The target was a Halobacterial output domain-containing protein from an unclassified member of the Caldilineaceae, possibly a single domain of the full protein.

Target sequence: MPVADGNRQAAARQVLAERLSVVPDSLEFVSEQAVQWSDTSLGCPEPDKAYATVIVPGYRITFQHDGSQYEVHTADETGEDATYPPVSCEGG

The binder was a nanobody, numbered here sequentially along its chain.

Starting sequence: QVQLQESGGGLVQAGGSLRLSCAASGSTSGLKLMGWYRQAPGKEREFVATITIGRRAYYADSVKGRFTISRDNAKNTVYLQMNSLKPEDTAVYYCAVSRDAYGIGDGGDGYWGQGTQVTVSS

Computed backbone of the complex, before any changes:
Amino acid sequence: MPVADGNRQAAARQVLAERLSVVPDSLEFVSEQAVQWSDTSLGCPEPDKAYATVIVPGYRITFQHDGSQYEVHTADETGEDATYPPVSCEGG
Amino acid sequence: QVQLQESGGGLVQAGGSLRLSCAASGSTSGLKLMGWYRQAPGKEREFVATITIGRRAYYADSVKGRFTISRDNAKNTVYLQMNSLKPEDTAVYYCAVSRDAYGIGDGGDGYWGQGTQVTVSS
């Protein structure tokens, strides 16, 4: 999905960089895939959290860093009034 | 810390209505998500409805069309209007709020009420 990917990719890059404690420019973009998340965890559930079990349209954005690939999961919204900001989790 | 005060539960005949309320007090800045979960005896806690600070609502399939969630951001209060109640709606209903946009945990970013009993008789 190339349209409007600049804002989404930039937000995802920042989230991943903060999680990995690296500079954002060290992350190489690999891919962006549209997905339908099964609940509001966006595929990154945390233990002992309750989520709304509703379908959330979004994206799986993959970056590469230091020989490994990492995912950032998003909804299909952006900006400060977005319901679900990007989130990153291991293996997720 | 955030304290939650639930009200509006009780006993009602099938087909009836109840309105639940939950007021949040204390350190209420940044509450992005408010909602209701319920738990019947012997069952896991299940999602009922949530509403965002922008007032976008999400509902479990089992309650769509019968329940309406709303919030008053100035009063930090969330409401659940429950119409066309069925015996299957019998449960303890928990108010929950969170500074996390995605879900509601325990402590830190998320807070749970003590629960209010809703009993629907046939």

The site lay in the target's loops: T40, L42, D48 through V54, and T83 through V87. Nothing was measured; every structure and outcome below was predicted computationally. All substitutions were made in the binder.

## Mutant 1: R56K/Y58H

In CDR2, R56 had no lasting contact, while Y58 rested against target V54 and Y84. For R56K/Y58H, the interface was predicted to bind better, and this became the running best. K56 reached target T83, and H58 kept V54 while hydrogen-bonding to Y84. The smaller polar ring may have suited that spot, though either substitution could have been responsible.

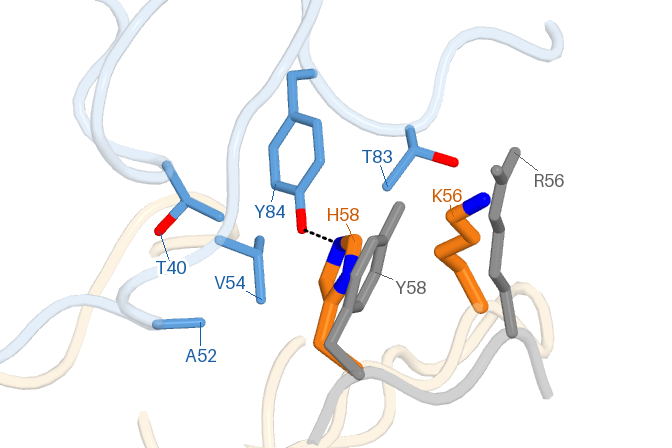
R56K/Y58H near target V54, T83 and Y84, with old side chains gray, new ones orange and target residues blue. Here and below, any dashes link polar atoms that lie close in one sampled model; some don't hold up in repeat predictions, and the text doesn't count them.

## Mutant 2: T50I/Y102M

T50 in CDR2 grazed target A52. Y102 in CDR3 lay against target L42, Y84, P85 and V87, hydrogen-bonding through its backbone to T40 and also to the P85 backbone. Versus the running best, the variant was predicted to bind far more weakly and was dropped. I50 met target A52 and M102 kept the packing partners, but the P85 hydrogen bond and K56's contact disappeared. Losing the ring was a plausible cause, though I50 could have contributed.

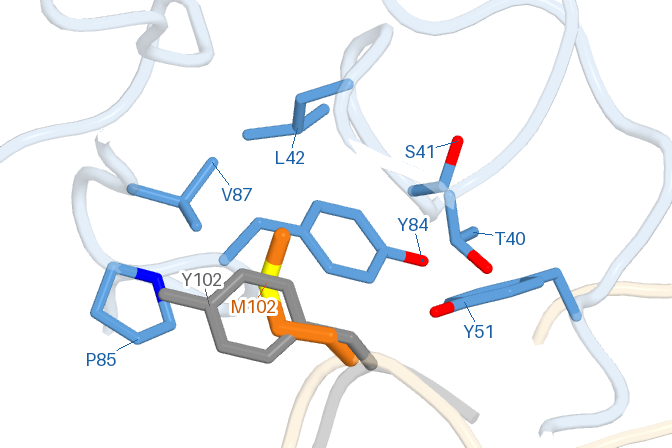
Y102M among target T40, L42, Y84, P85 and V87.

## Mutant 3: A101K/Y102F

A101 in CDR3 only brushed target T83 and Y84, while Y102 packed beside it and bonded to target P85. In the model, A101K/Y102F left the binder no better or worse at binding, and it was not kept. K101 hydrogen-bonded to the backbone of target A82 and T83. F102 retained L42, Y84 and P85 but lost V87 and the P85 bond. Either the hydroxyl mattered little or the lysine compensated.

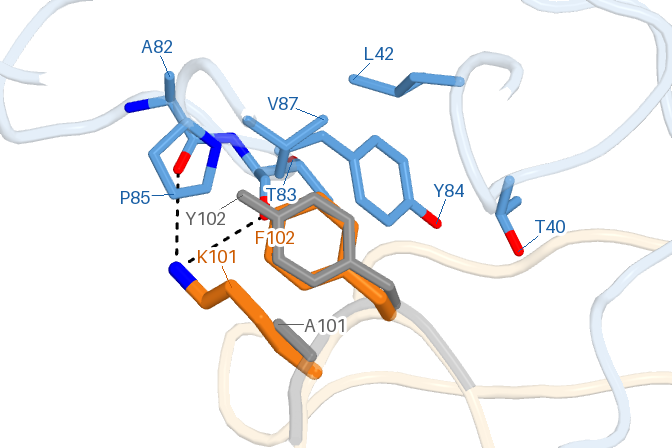
A101K/Y102F near target L42, A82, T83, Y84 and P85.

## Mutant 4: Y102M/G103N

This pair replaced the Y102 ring and neighboring G103, which skimmed target A50 and Y51. If tested, it would be expected to come out behind the running best, so it was dropped. M102 again lacked the P85 bond. N103 pressed against target K49 and Y51, while binder D100 lost its salt bridge to K49 and binder D106 approached the like-charged target D48. The loop may have shifted unfavorably.

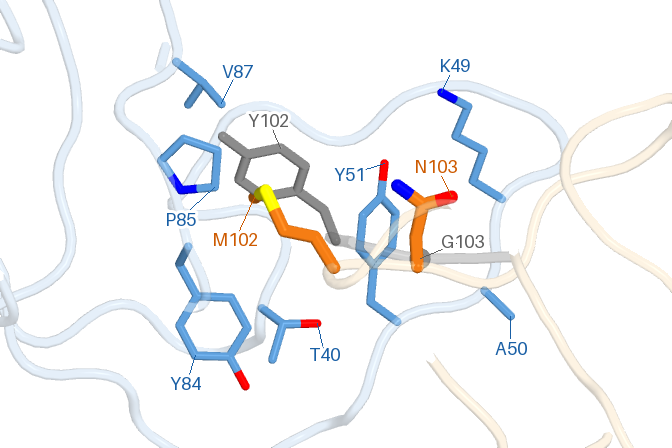
Y102M/G103N near target K49, Y51, Y84 and P85.

## Mutant 5: Y102L/I104L

Y102 sat against target Y84 and P85, and I104 in CDR3 shared a backbone hydrogen bond with target A50. For Y102L/I104L, predicted binding was far worse, and the pair was discarded. The model could not place the binder reliably, so contacts offered no explanation. Leucine lacks both tyrosine's ring and isoleucine's beta branch, and either might have shaped the loop.

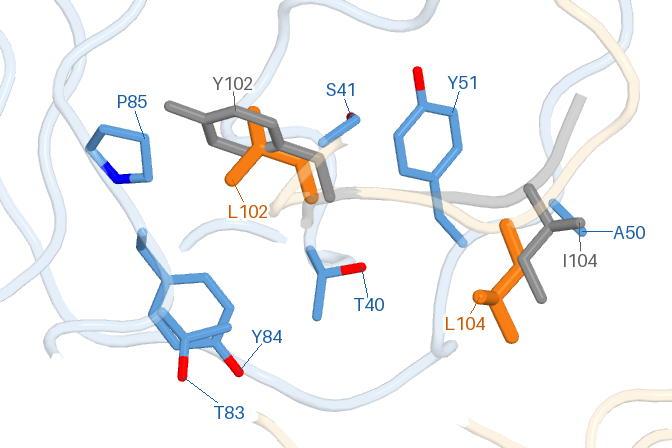
Y102L/I104L with target T40, A50, Y51, Y84 and P85.

## Mutant 6: T50M

Binder T50 had only a marginal contact with target A52. Against the running best, T50M was predicted to bind tighter and was carried forward. M50 settled against A52, as did H58, although K56 lost target T83. A flexible nonpolar chain probably filled space beside the small alanine. Isoleucine had reached it too, but Y102M had obscured its effect.

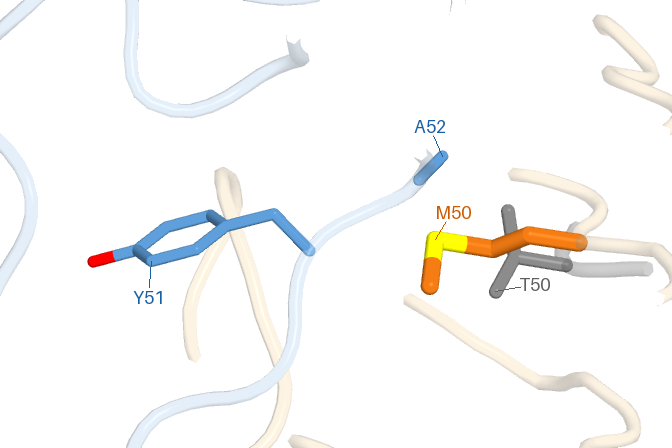
T50M beside target Y51 and A52.

## Mutant 7: A101I

A101 lay at the fringe of target T83, Y84 and P85. In the model, A101I appeared to leave the binder better at binding, making it the running best. I101 leaned on target Y84, while Y102 gave up a contact with target Y51. The branched hydrocarbon likely covered the aromatic ring better than a methyl group could.

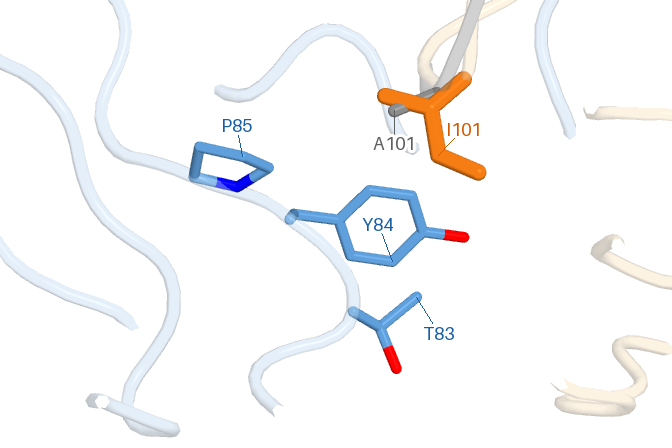
A101I beside target T83, Y84 and P85.

## Mutant 8: K56R

K56, whose contact came and went between models, here touched target T83. If tested, K56R would be expected to finish level with the running best, so lysine stayed. R56 kept T83 and added a salt bridge to target E77. That pairing may have been too exposed to water to pay off.

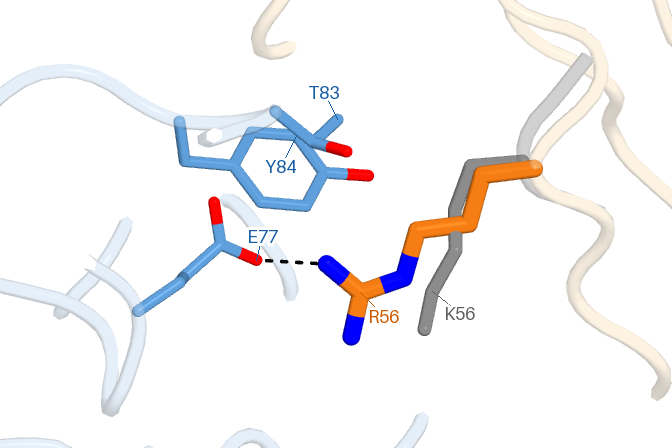
K56R near target E77, T83 and Y84.

## Mutant 9: I101F/G105E

I101 rested on target Y84, and G105 in CDR3 grazed target D48 and K49. For this variant, the interface was predicted to bind far worse, and it was dropped. No dependable arrangement emerged. Phenylalanine may have been too bulky, or glutamate repelled by D48, but the two could not be separated.

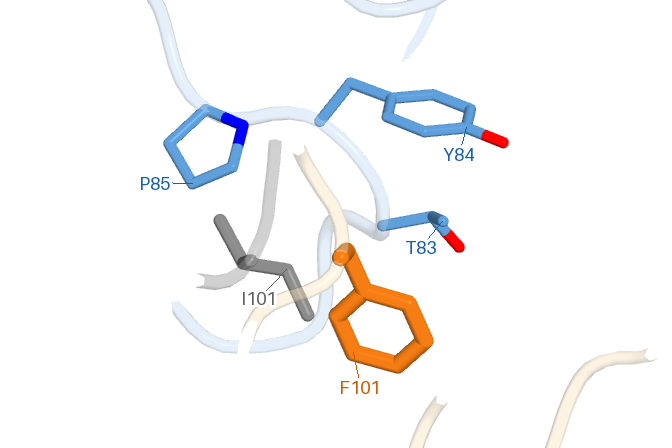
I101F with target T83, Y84 and P85.

## Mutant 10: D106Y

D106 in CDR3 sat near target D48, another negative charge. The variant and the running best were predicted to bind the same, and aspartate remained. Y106 hardly reached D48. Removing the charge brought no gain, suggesting that the repulsion had been mild.

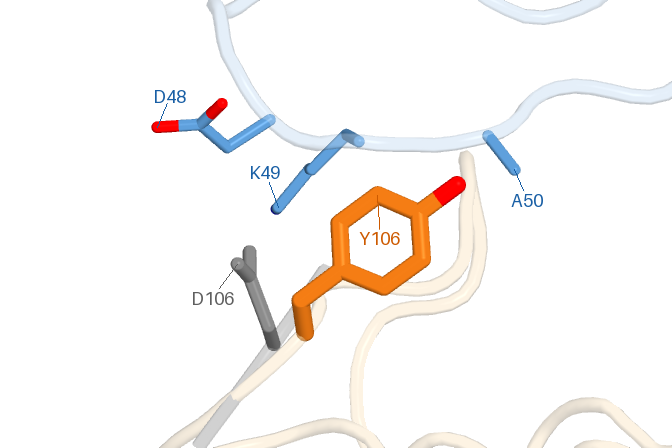
D106Y near target D48, K49 and A50.

## Mutant 11: G103R

G103 lightly touched target K49, A50 and Y51. In the model, G103R left the binder far worse at binding, and it was discarded. The complex was too uncertain to read contacts from. Together with the asparagine variant, this suggested that the loop needed glycine's small size or flexibility; arginine may also have been repelled by K49.

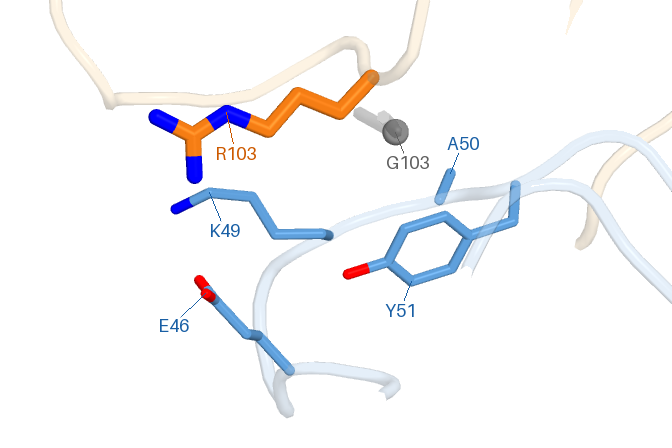
G103R with target E46, K49, A50 and Y51.

## Mutant 12: G105S

G105 skirted target D48 and K49. G105S would be expected to test level with the running best and was not kept. S105 remained just as peripheral, though binder D106 gained a backbone hydrogen bond with target D48. There seemed to be room for a small neutral side chain.

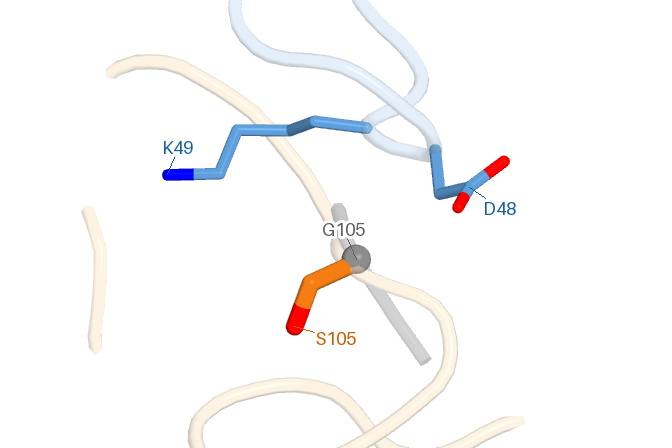
G105S beside target D48 and K49.

## Mutant 13: Y102D/G105S

Y102 contacted target T40, Y84 and P85, while G105 brushed target D48 and K49. For Y102D/G105S, predicted binding was worse, and the pair was dropped. D102 kept T40 and Y84 and formed a salt bridge with K49, but lost P85. Since G105S alone had been neutral, aspartate was the likely cause: a charge pair apparently could not replace the ring.

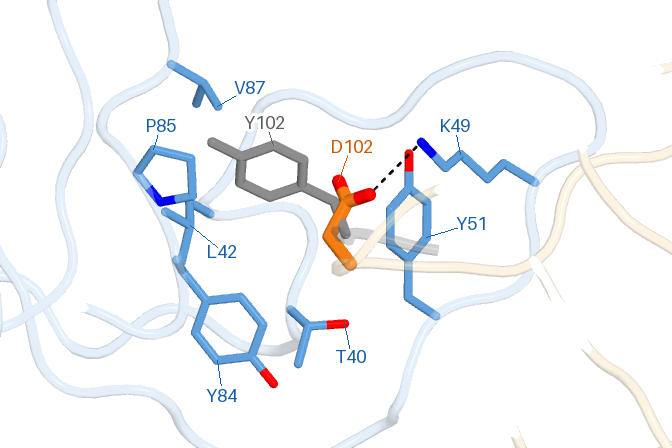
Y102D among target T40, K49, Y84 and P85.

## Mutant 14: H58D

H58 lay against target A52 and V54 and hydrogen-bonded to target Y84. Versus the running best, H58D was predicted to bind more weakly, so histidine stayed. D58 kept V54 and the hydrogen bond but lost A52. A short, charged side chain probably suited this nonpolar patch less well.

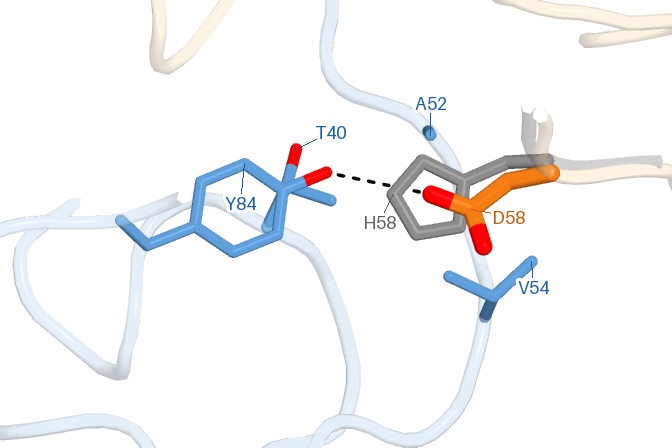
H58D near target A52, V54 and Y84.

## Mutant 15: K56R/D109E

K56 touched target T83, and D109 in CDR3 formed a salt bridge with target K49. In the model, K56R/D109E left binding no better or worse, and it was not adopted. R56 paired with target E77 and hydrogen-bonded to T83, while E109 scarcely met K49. As K56R alone had been neutral, the D109 bridge seemed dispensable.

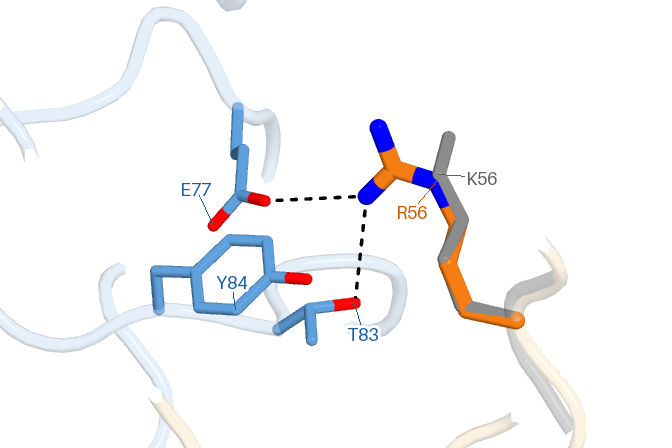
K56R near target E77, T83 and Y84.

## Mutant 16: G107T

G107 in CDR3 made no persistent contact with the target. If tested, G107T would be expected to match the running best, which stayed unchanged. T107 made none either, consistent with a position outside the interface.

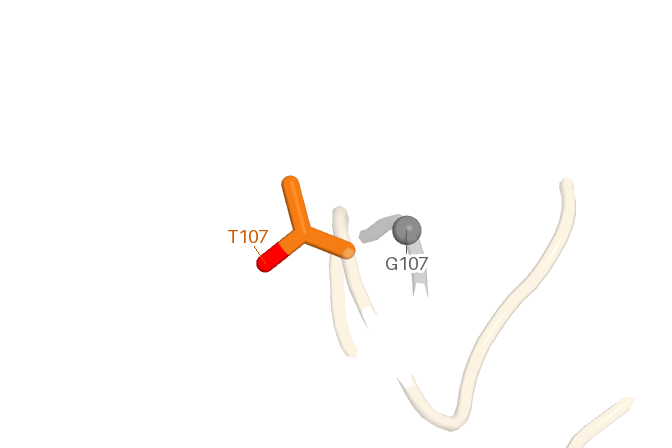
G107T, with no target residue close enough to be drawn.

## The overall best

Mutant 7, carrying T50M/R56K/Y58H/A101I, was predicted to bind far better than the start, with moderate confidence in its interface.

Final sequence: QVQLQESGGGLVQAGGSLRLSCAASGSTSGLKLMGWYRQAPGKEREFVAMITIGRKAHYADSVKGRFTISRDNAKNTVYLQMNSLKPEDTAVYYCAVSRDIYGIGDGGDGYWGQGTQVTVSS

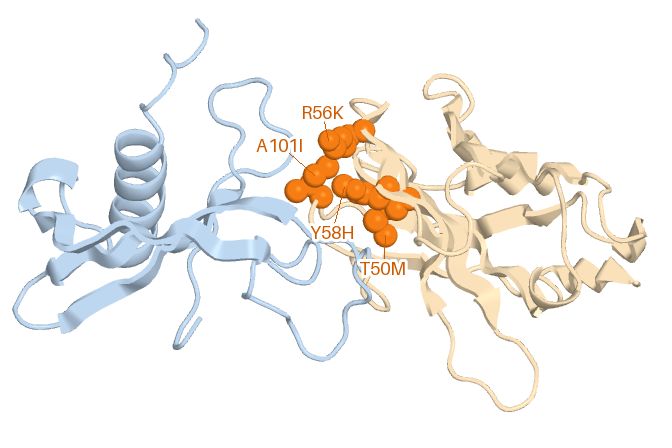
The final complex, with the target pale blue, the binder pale orange and side chains that differ from the start as orange spheres.

## What the predictions favored

The predictions favored nonpolar packing against two target patches: binder M50 and H58 around target A52 and V54, and binder I101 and Y102 around target Y84 and P85. Position 50 suited methionine, 58 a ring able to hydrogen-bond, 101 a branched aliphatic chain and 102 an aromatic ring.

Binder Y37, F47 and W112 in the framework met target A50 through A52, and binder D100 paired with target K49, but none was varied. I104, changed only alongside Y102, supplied a backbone bond to target A50.

The models argued against nonaromatic residues at 102, replacing G103, aspartate at 58 and the I101F/G105E pair. Positions 56, 106, 107 and 109 tolerated the changes tried, as 105 did serine, and no mutant that added a salt bridge improved predicted binding.